# Fitting a minibinder to a TetR-family regulator

A phenylalanine on a loop between helices is the landmark of this site on a TetR-family transcriptional regulator from Actinomycetes. Beside the loop runs a helix in which small alanines lie among charged side chains.

The target sequence is: MAQILDAAAEVLAEQGYESTTTNAVAARAGVSPSTVYQFFANKESIAEALVARYLAALRAAYEEAFPPELAHLPLAELVDRMVDPILRLHLTHPGLRPLFARTDMPERLLASTQPLHQAVRERVDSVFAARAPELPADRRRRCTEVSVQLFRGLLPLVQAAEGADRLAFIDELKDVLRRYLMPVVGNPARD

The 65-residue minibinder starts as: MSDFLKNYNFENIKKNAKEFDDETAIAFAYIAKLAYSSGDEKGKELYQELQDELRKRGLSFSDYF

Predicted complex (target, then binder):
Amino acid sequence: MAQILDAAAEVLAEQGYESTTTNAVAARAGVSPSTVYQFFANKESIAEALVARYLAALRAAYEEAFPPELAHLPLAELVDRMVDPILRLHLTHPGLRPLFARTDMPERLLASTQPLHQAVRERVDSVFAARAPELPADRRRRCTEVSVQLFRGLLPLVQAAEGADRLAFIDELKDVLRRYLMPVVGNPARD
Amino acid sequence: MSDFLKNYNFENIKKNAKEFDDETAIAFAYIAKLAYSSGDEKGKELYQELQDELRKRGLSFSDYF
């Protein structure tokens, strides 16, 4: 089973969702197509299981509840703690992004990705609430969404880059977030 | 109505539960919970068995989902 899902992640990363087939997954895994069909009826169910596995990996990375001291960290260190687990997930799971590239994805598979997106939003919002408890809730929610969208918009630059260029784009992504966040949640003591 | 029985073979997943790595076991527990929430009794059975398997490993499904 892990062998089938690992192979699916590799094929997806190499070929994208539309070009992935159960036969290609079986061939990569070194098993017969009938072995794949013992667990999964189609590539949609394989991709759905991959989404669930990525969500579990994300939640494992955040399993250490953000301890209260995160609300008091210097902003640069806070941004590192919030960004690095999600960034690591995307860099160590290259099939994740092609899975969500979007003209060919069935609505059921798209809907299955919502818990992943929601988990990130909930974590960001809770950190902002702890750090700036007097910030009005509507503004906090908007700042959460902007932060999530800034990360998502810049992530492809990081993924496309290699070596020293990748490190430089990671620094730029974090710098954009720090500059946006400084006047909103940058210094809890200033209130 | 749930289509989960048509998309997955829950009996084969159950048979292989001990061989799954932790992330895979958690992923199938989540899928079984979705099936259970849609009224699928085989999904309920699998969810309970995967929760028990995770507990034997010192894990709790609720820590992830």
């Amino acid at each position: 089973m892990a062998q089938i899902l690992d192979a699916a992640a590799e094929v997806l990363a190499e070929q994208g969702y539309e070009s992935t087939t159960t036969n290609a997954v079986a061939a990569r895994a070194g098993v017969s197509p009938s072995t794949v069909y013992q667990f999964f009826a189609n590539k949609e169910s394989i991709a759905e299981a991959l989404v669930a596995r990525y969500l579990a990996a994300l939640r494992a990375a955040y399993e250490e509840a953000f301890p209260p001291e995160l609300a008091h960290l210097p902003l640069a260190e806070l941004v590192d703690r919030m960004v690095d687990p999600i960034l690591r997930l995307h860099l160590t799971h290259p099939g994740l992004r092609p899975l969500f590239a979007r003209t060919d994805m069935p609505e059921r598979l798209l809907a299955s990705t919502q818990p992943l997106h929601q988990a990130v939003r909930e974590r960001v919002d809770s950190v902002f609430a702890a750090r700036a408890p007097e910030l009005p809730a509507d503004r906090r929610r908007r700042c959460t969404e902007v932060s999530v969208q800034l990360f998502r918009g810049l992530l492809p630059l990081v993924q496309a880059a290699e070596g020293a260029d990748r490190l430089a784009f990671i620094d730029e992504l974090k710098d954009v977030l720090r500059r946006y966040l400084m006047p909103v949640v940058g210094n809890p003591a200033r209130d | 109505m749930s289509d989960f029985l048509k998309n997955y073979n829950f009996e084969n997943i159950k048979k292989n539960a001990k061989e799954f790595d932790d992330e895979t076991a958690i992923a199938f527990a989540y899928i079984a919970k979705l099936a259970y929430s849609s009224g699928d009794e085989k999904g309920k059975e699998l969810y309970q068995e995967l929760q028990d398997e995770l507990r034997k490993r010192g894990l709790s499904f609720s820590d992830y989902f």

Every structure and binding effect here is computed, not measured. Each candidate is compared with the parent sequence, meaning the best design so far.

## 1. Asn9His

The binder's loop residue Asn9 rests against target Phe39 and hydrogen-bonds to the backbone of Gln38 and Phe39. What does histidine do here?

It brings a predicted loss, and Asn9 stays. The candidate has no reliable bound position, so its contacts are unknown. The ring may fit this close approach less well than a small amide.

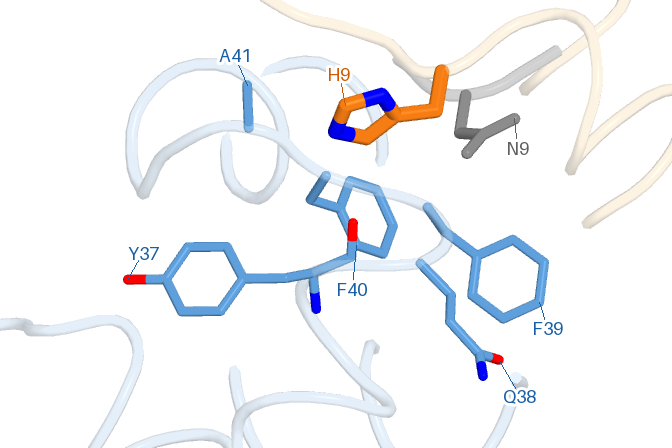
Asn9His, with the old side chain in gray, the new one in orange, and target residues Tyr37 to Ala41 in blue. Dashes in these pictures mark polar contacts in a single prediction; the description keeps to bonds found in a majority of the models.

## 2. Glu23Leu

Glu23, in the binder's third helix, lies against target Arg53. How does leucine compare?

This replacement is expected to help and is carried forward. Leu23 still touches Arg53 and also reaches target Ala56 and Ala57, whose methyl groups probably suit a nonpolar neighbor better than a carboxylate.

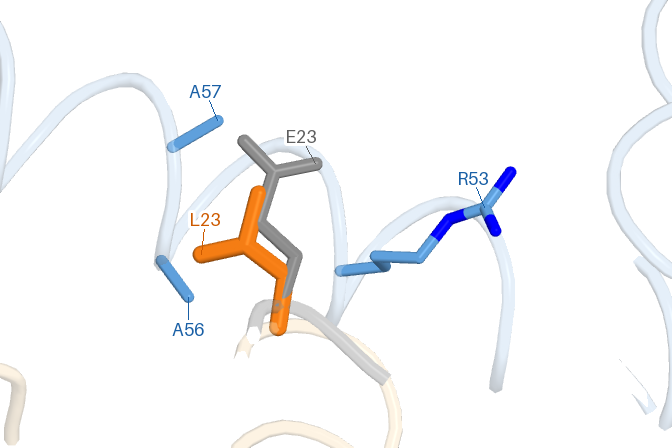
Glu23Leu beside target Arg53, Ala56 and Ala57.

## 3. Asn9Leu

Binder Asn9 still hydrogen-bonds to the target backbone at Gln38 and Phe39. What follows if it becomes leucine, similar in size but nonpolar?

The predicted loss is large, and the candidate is dropped. No dependable binding arrangement emerges. Since histidine also falls short, the position seems to need asparagine's particular combination of shape and hydrogen bonding.

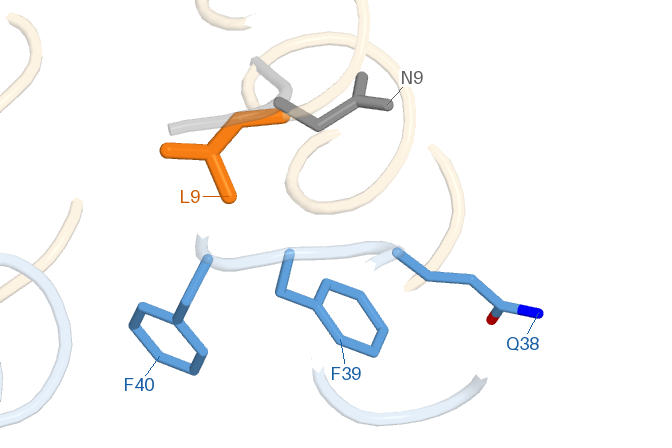
Asn9Leu laid onto the parent's pose, near target Gln38, Phe39 and Phe40.

## 4. Asp21Thr

From a binder loop, Asp21 forms a salt bridge with target Arg53. What is the effect of a neutral threonine?

It is expected to hurt badly, so Asp21 remains. Thr21 only grazes target Ala2, and elsewhere binder Asn7 loses its hydrogen bond to target Asn42. The missing charge pair is the likeliest cause.

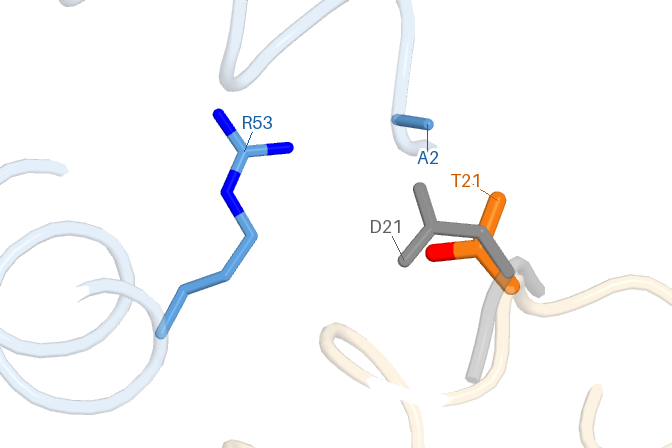
Asp21Thr with target Ala2 and Arg53.

## 5. Asn7Met

Asn7, in the binder's first helix, hydrogen-bonds to target Asn42, while its backbone bonds to Ala41 and Ser45. How does methionine fare?

The result is a predicted gain, and Met7 joins the parent sequence. It keeps the backbone bonds and trades the Asn42 hydrogen bond for packing against target Asn42, Glu44, Ser45 and Arg108. New contacts need not be the cause, however: the benefit could come from removing asparagine.

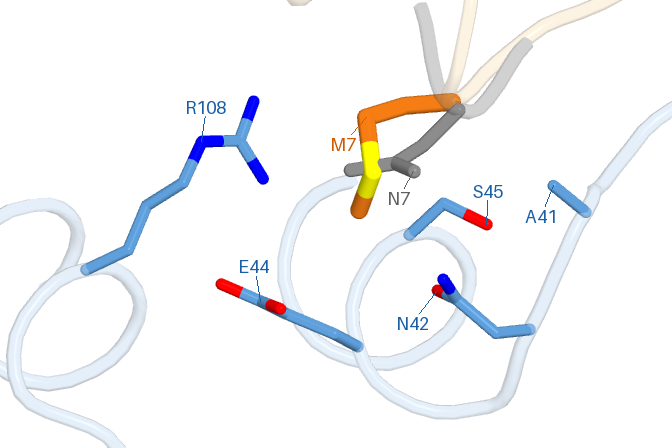
Asn7Met among target Ala41, Asn42, Glu44, Ser45 and Arg108.

## 6. Ile26Leu

Ile26, in the binder's third helix, touches target Ala56. Does switching to its isomer leucine matter?

The prediction hardly moves, and Ile26 is retained. Leu26 meets the same alanine, suggesting that either branching pattern can supply this small nonpolar contact.

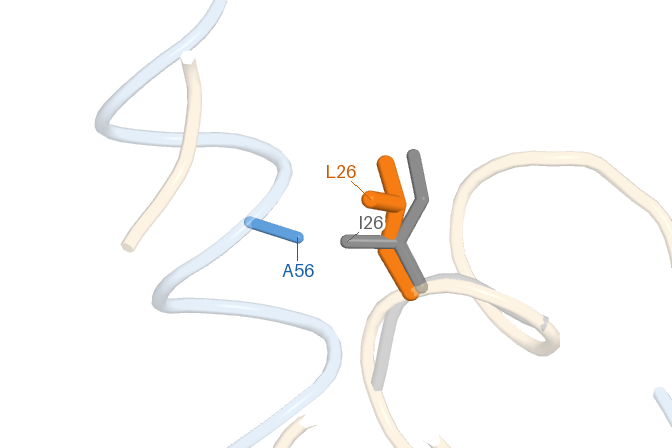
Ile26Leu next to target Ala56.

## 7. Met7Gly

The side chain of binder Met7 lies along target Asn42, Glu44, Ser45 and Arg108. What happens with glycine, which has no side chain?

Predicted binding is about the same, and Met7 stays. Gly7 gives up the packing but preserves the backbone bonds to target Ala41 and Ser45. Methionine's packing therefore seems to add little, and the contacts do not explain why asparagine does worse.

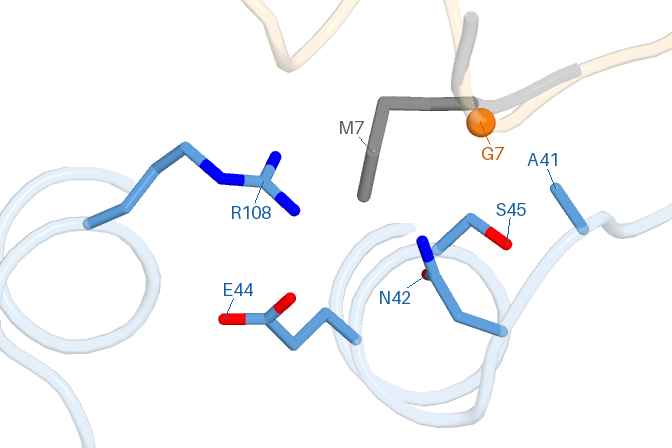
Met7Gly with target Ala41, Asn42, Glu44, Ser45 and Arg108.

## 8. Lys6Tyr

Lys6, in the binder's first helix, just brushes target Ala41. What does an aromatic replacement change?

Neither gain nor loss is predicted, so the parent sequence stands. Tyr6 makes the same glancing contact, probably because this position lies at the margin of the interface.

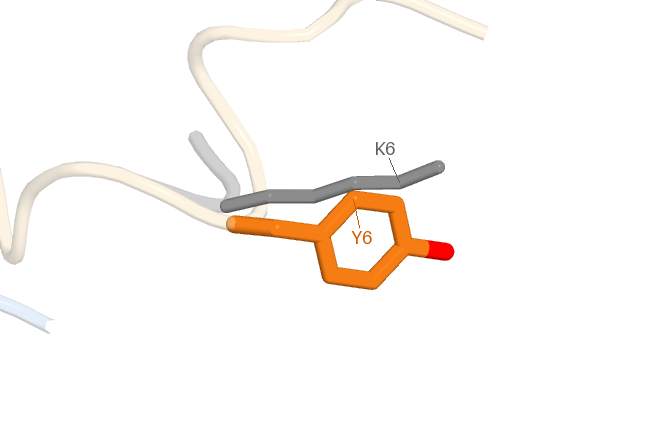
Lys6Tyr, with no target residue close enough to be drawn.

## 9. Phe28Ile

Phe28, in the binder's third helix, nestles against target Met1, Phe40 and Ala49. How does the smaller, still hydrophobic isoleucine perform?

A large predicted loss rules it out. The candidate cannot be placed on the target with confidence. Isoleucine plausibly lacks the reach and flat face needed to span these residues.

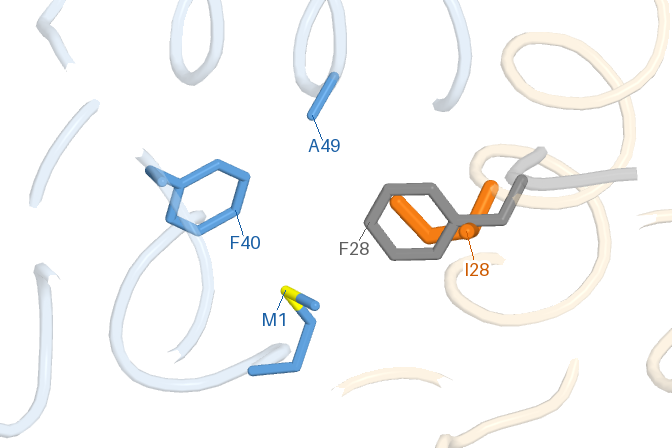
Phe28Ile with target Met1, Phe40 and Ala49.

## 10. Tyr64Glu

Tyr64, in the binder's tail, covers target Ala56 and Ala60, and its backbone hydrogen-bonds to Arg59. What comes of putting glutamate near that arginine?

The replacement is expected to hurt severely and is discarded. Glu64 scarcely reaches Arg59, and binder Phe65 loses contact with target Leu55 and Ala56, although binder Thr24 now touches target Met1. The tyrosine ring probably holds the tail against the target helix.

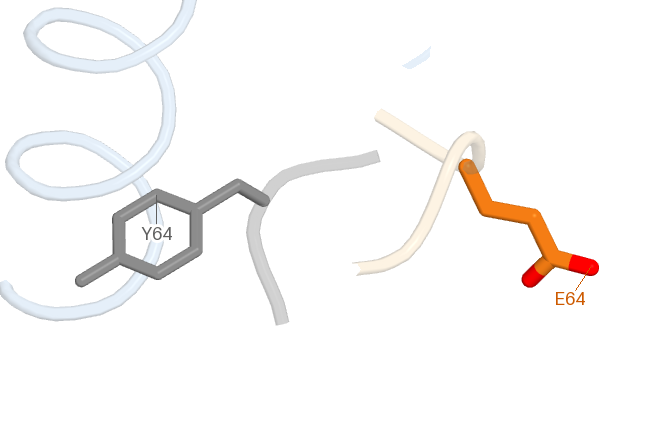
Tyr64Glu, with the old binder laid onto the new pose and no target residue near enough to be drawn.

## 11. Tyr64Trp

Suppose binder Tyr64, lying over target Ala56 and Ala60, becomes tryptophan instead. Which way does the prediction go?

It shows a loss, smaller than with glutamate, and Tyr64 is kept. Trp64 retains the packing and the backbone bond to target Arg59, and adds a hydrogen bond to the backbone of Ala56. These contacts do not account for the result, though the bulkier ring may be harder to accommodate.

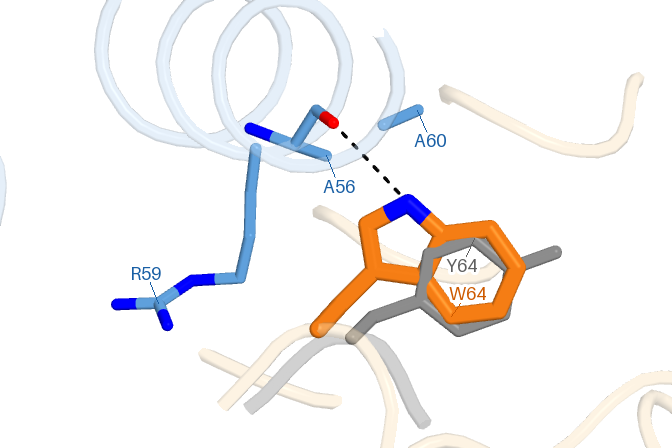
Tyr64Trp beside target Ala56, Arg59 and Ala60.

## 12. Asp3Arg

Asp3, in the binder's first helix, makes no lasting contact with the target. What does reversing its charge do?

A predicted gain follows, and Arg3 enters the parent sequence. It forms a salt bridge with target Glu48 and lies against target Arg108. Attraction to the glutamate apparently outweighs any repulsion between the arginines.

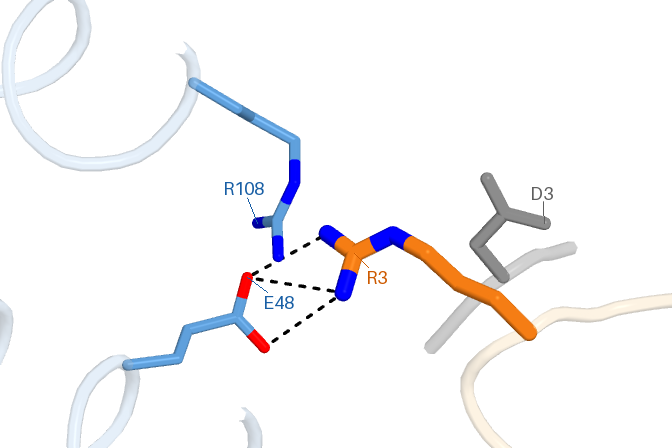
Asp3Arg with target Glu48 and Arg108.

## 13. Ile13Lys

Ile13, in the binder's second helix, has only faint contact with target Phe39. How is lysine received?

It is expected to hurt greatly, so Ile13 stays. No trustworthy bound arrangement is found. The faint contact cannot readily explain this; isoleucine may instead support the binder's own fold, where a charge would be costly to bury.

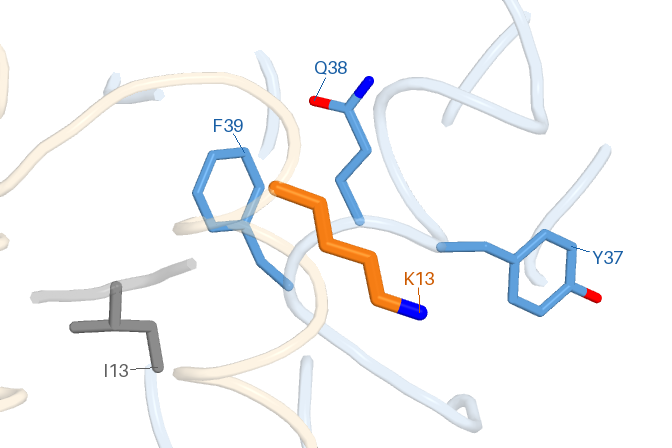
Ile13Lys laid onto the parent's pose, near target Tyr37, Gln38 and Phe39.

## 14. Thr24Phe

Thr24, in the binder's third helix, touches target Met1 and hydrogen-bonds to Arg53. What does a large nonpolar ring do here?

The outcome is a predicted loss, and Thr24 remains. Phe24 contacts target Met1, Ala2, Leu5 and Phe40, but the hydrogen bond disappears. Binder Asp21 also loses its salt bridge to Arg53, while binder Leu23 and Ile26 part from target Ala57 and Ala56, respectively. The ring may win its contacts by pushing its neighbors out of place.

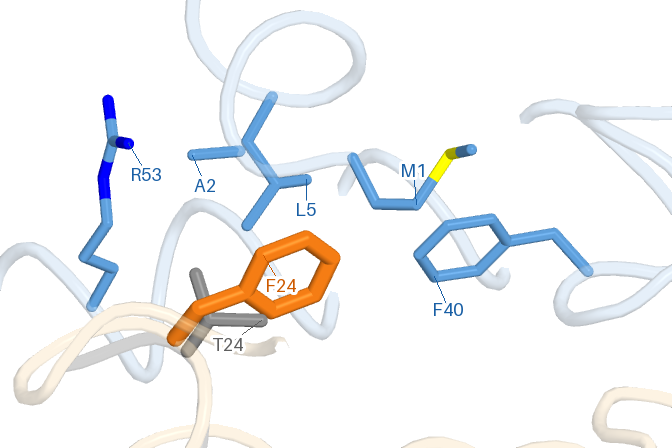
Thr24Phe among target Met1, Ala2, Leu5, Phe40 and Arg53.

## 15. Met7Gln

In the current parent sequence, Met7 rests on target Glu44 and Ser45. How does polar glutamine compare?

The predictions are roughly level, and Met7 is retained. Gln7 hydrogen-bonds to Glu44 and keeps the backbone bonds to target Ala41 and Ser45. With methionine, glycine and glutamine performing alike, this position appears to work mainly through its backbone.

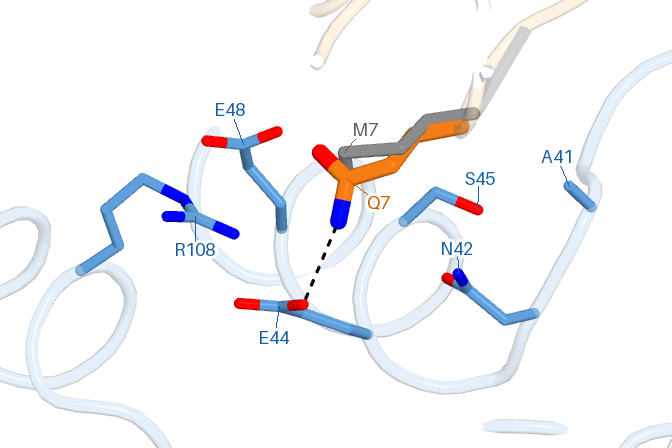
Met7Gln with target Ala41, Asn42, Glu44, Ser45, Glu48 and Arg108.

## What the target wants from a binder

The best design overall is Asp3Arg + Asn7Met + Glu23Leu, a large predicted gain over the start, with a confidently modelled interface.

Its sequence is: MSRFLKMYNFENIKKNAKEFDDLTAIAFAYIAKLAYSSGDEKGKELYQELQDELRKRGLSFSDYF

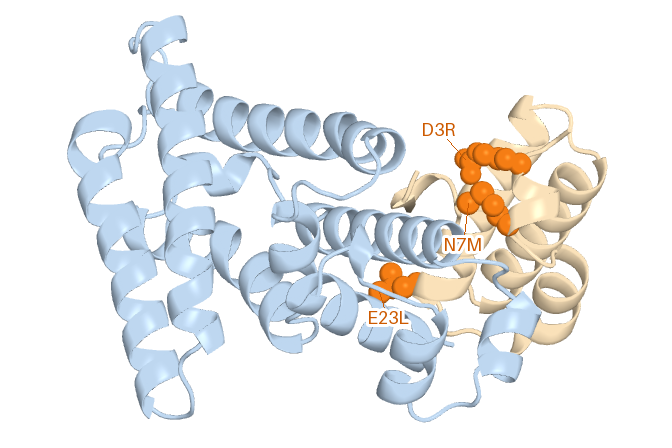
The final complex, with the target in pale blue, the binder in pale orange, and the side chains of Asp3Arg + Asn7Met + Glu23Leu as orange spheres.

Around the target's Phe39 loop, the predictions favor asparagine at binder position 9 over histidine or leucine, and isoleucine over lysine at 13. Position 7 supplies backbone hydrogen bonds and accepts methionine, glycine or glutamine, with asparagine less favored. Binder Tyr8, Asn12 and Asn16 also contact this region but remain untested.

On the target's nonpolar surfaces, they favor hydrophobic side chains of suitable size: binder Phe28 against Met1 and Phe40, Leu23 and either isoleucine or leucine at 26 near Ala56, and Tyr64 with the untested Phe65 farther along that helix. For the target's charges, they favor binder Arg3 opposite Glu48, and binder Asp21 and Thr24 opposite Arg53.

The predictions argue against removing the charge at binder position 21, shrinking Phe28, making position 64 acidic, or enlarging the side chains at 24 and 64, even when the extra bulk adds contacts.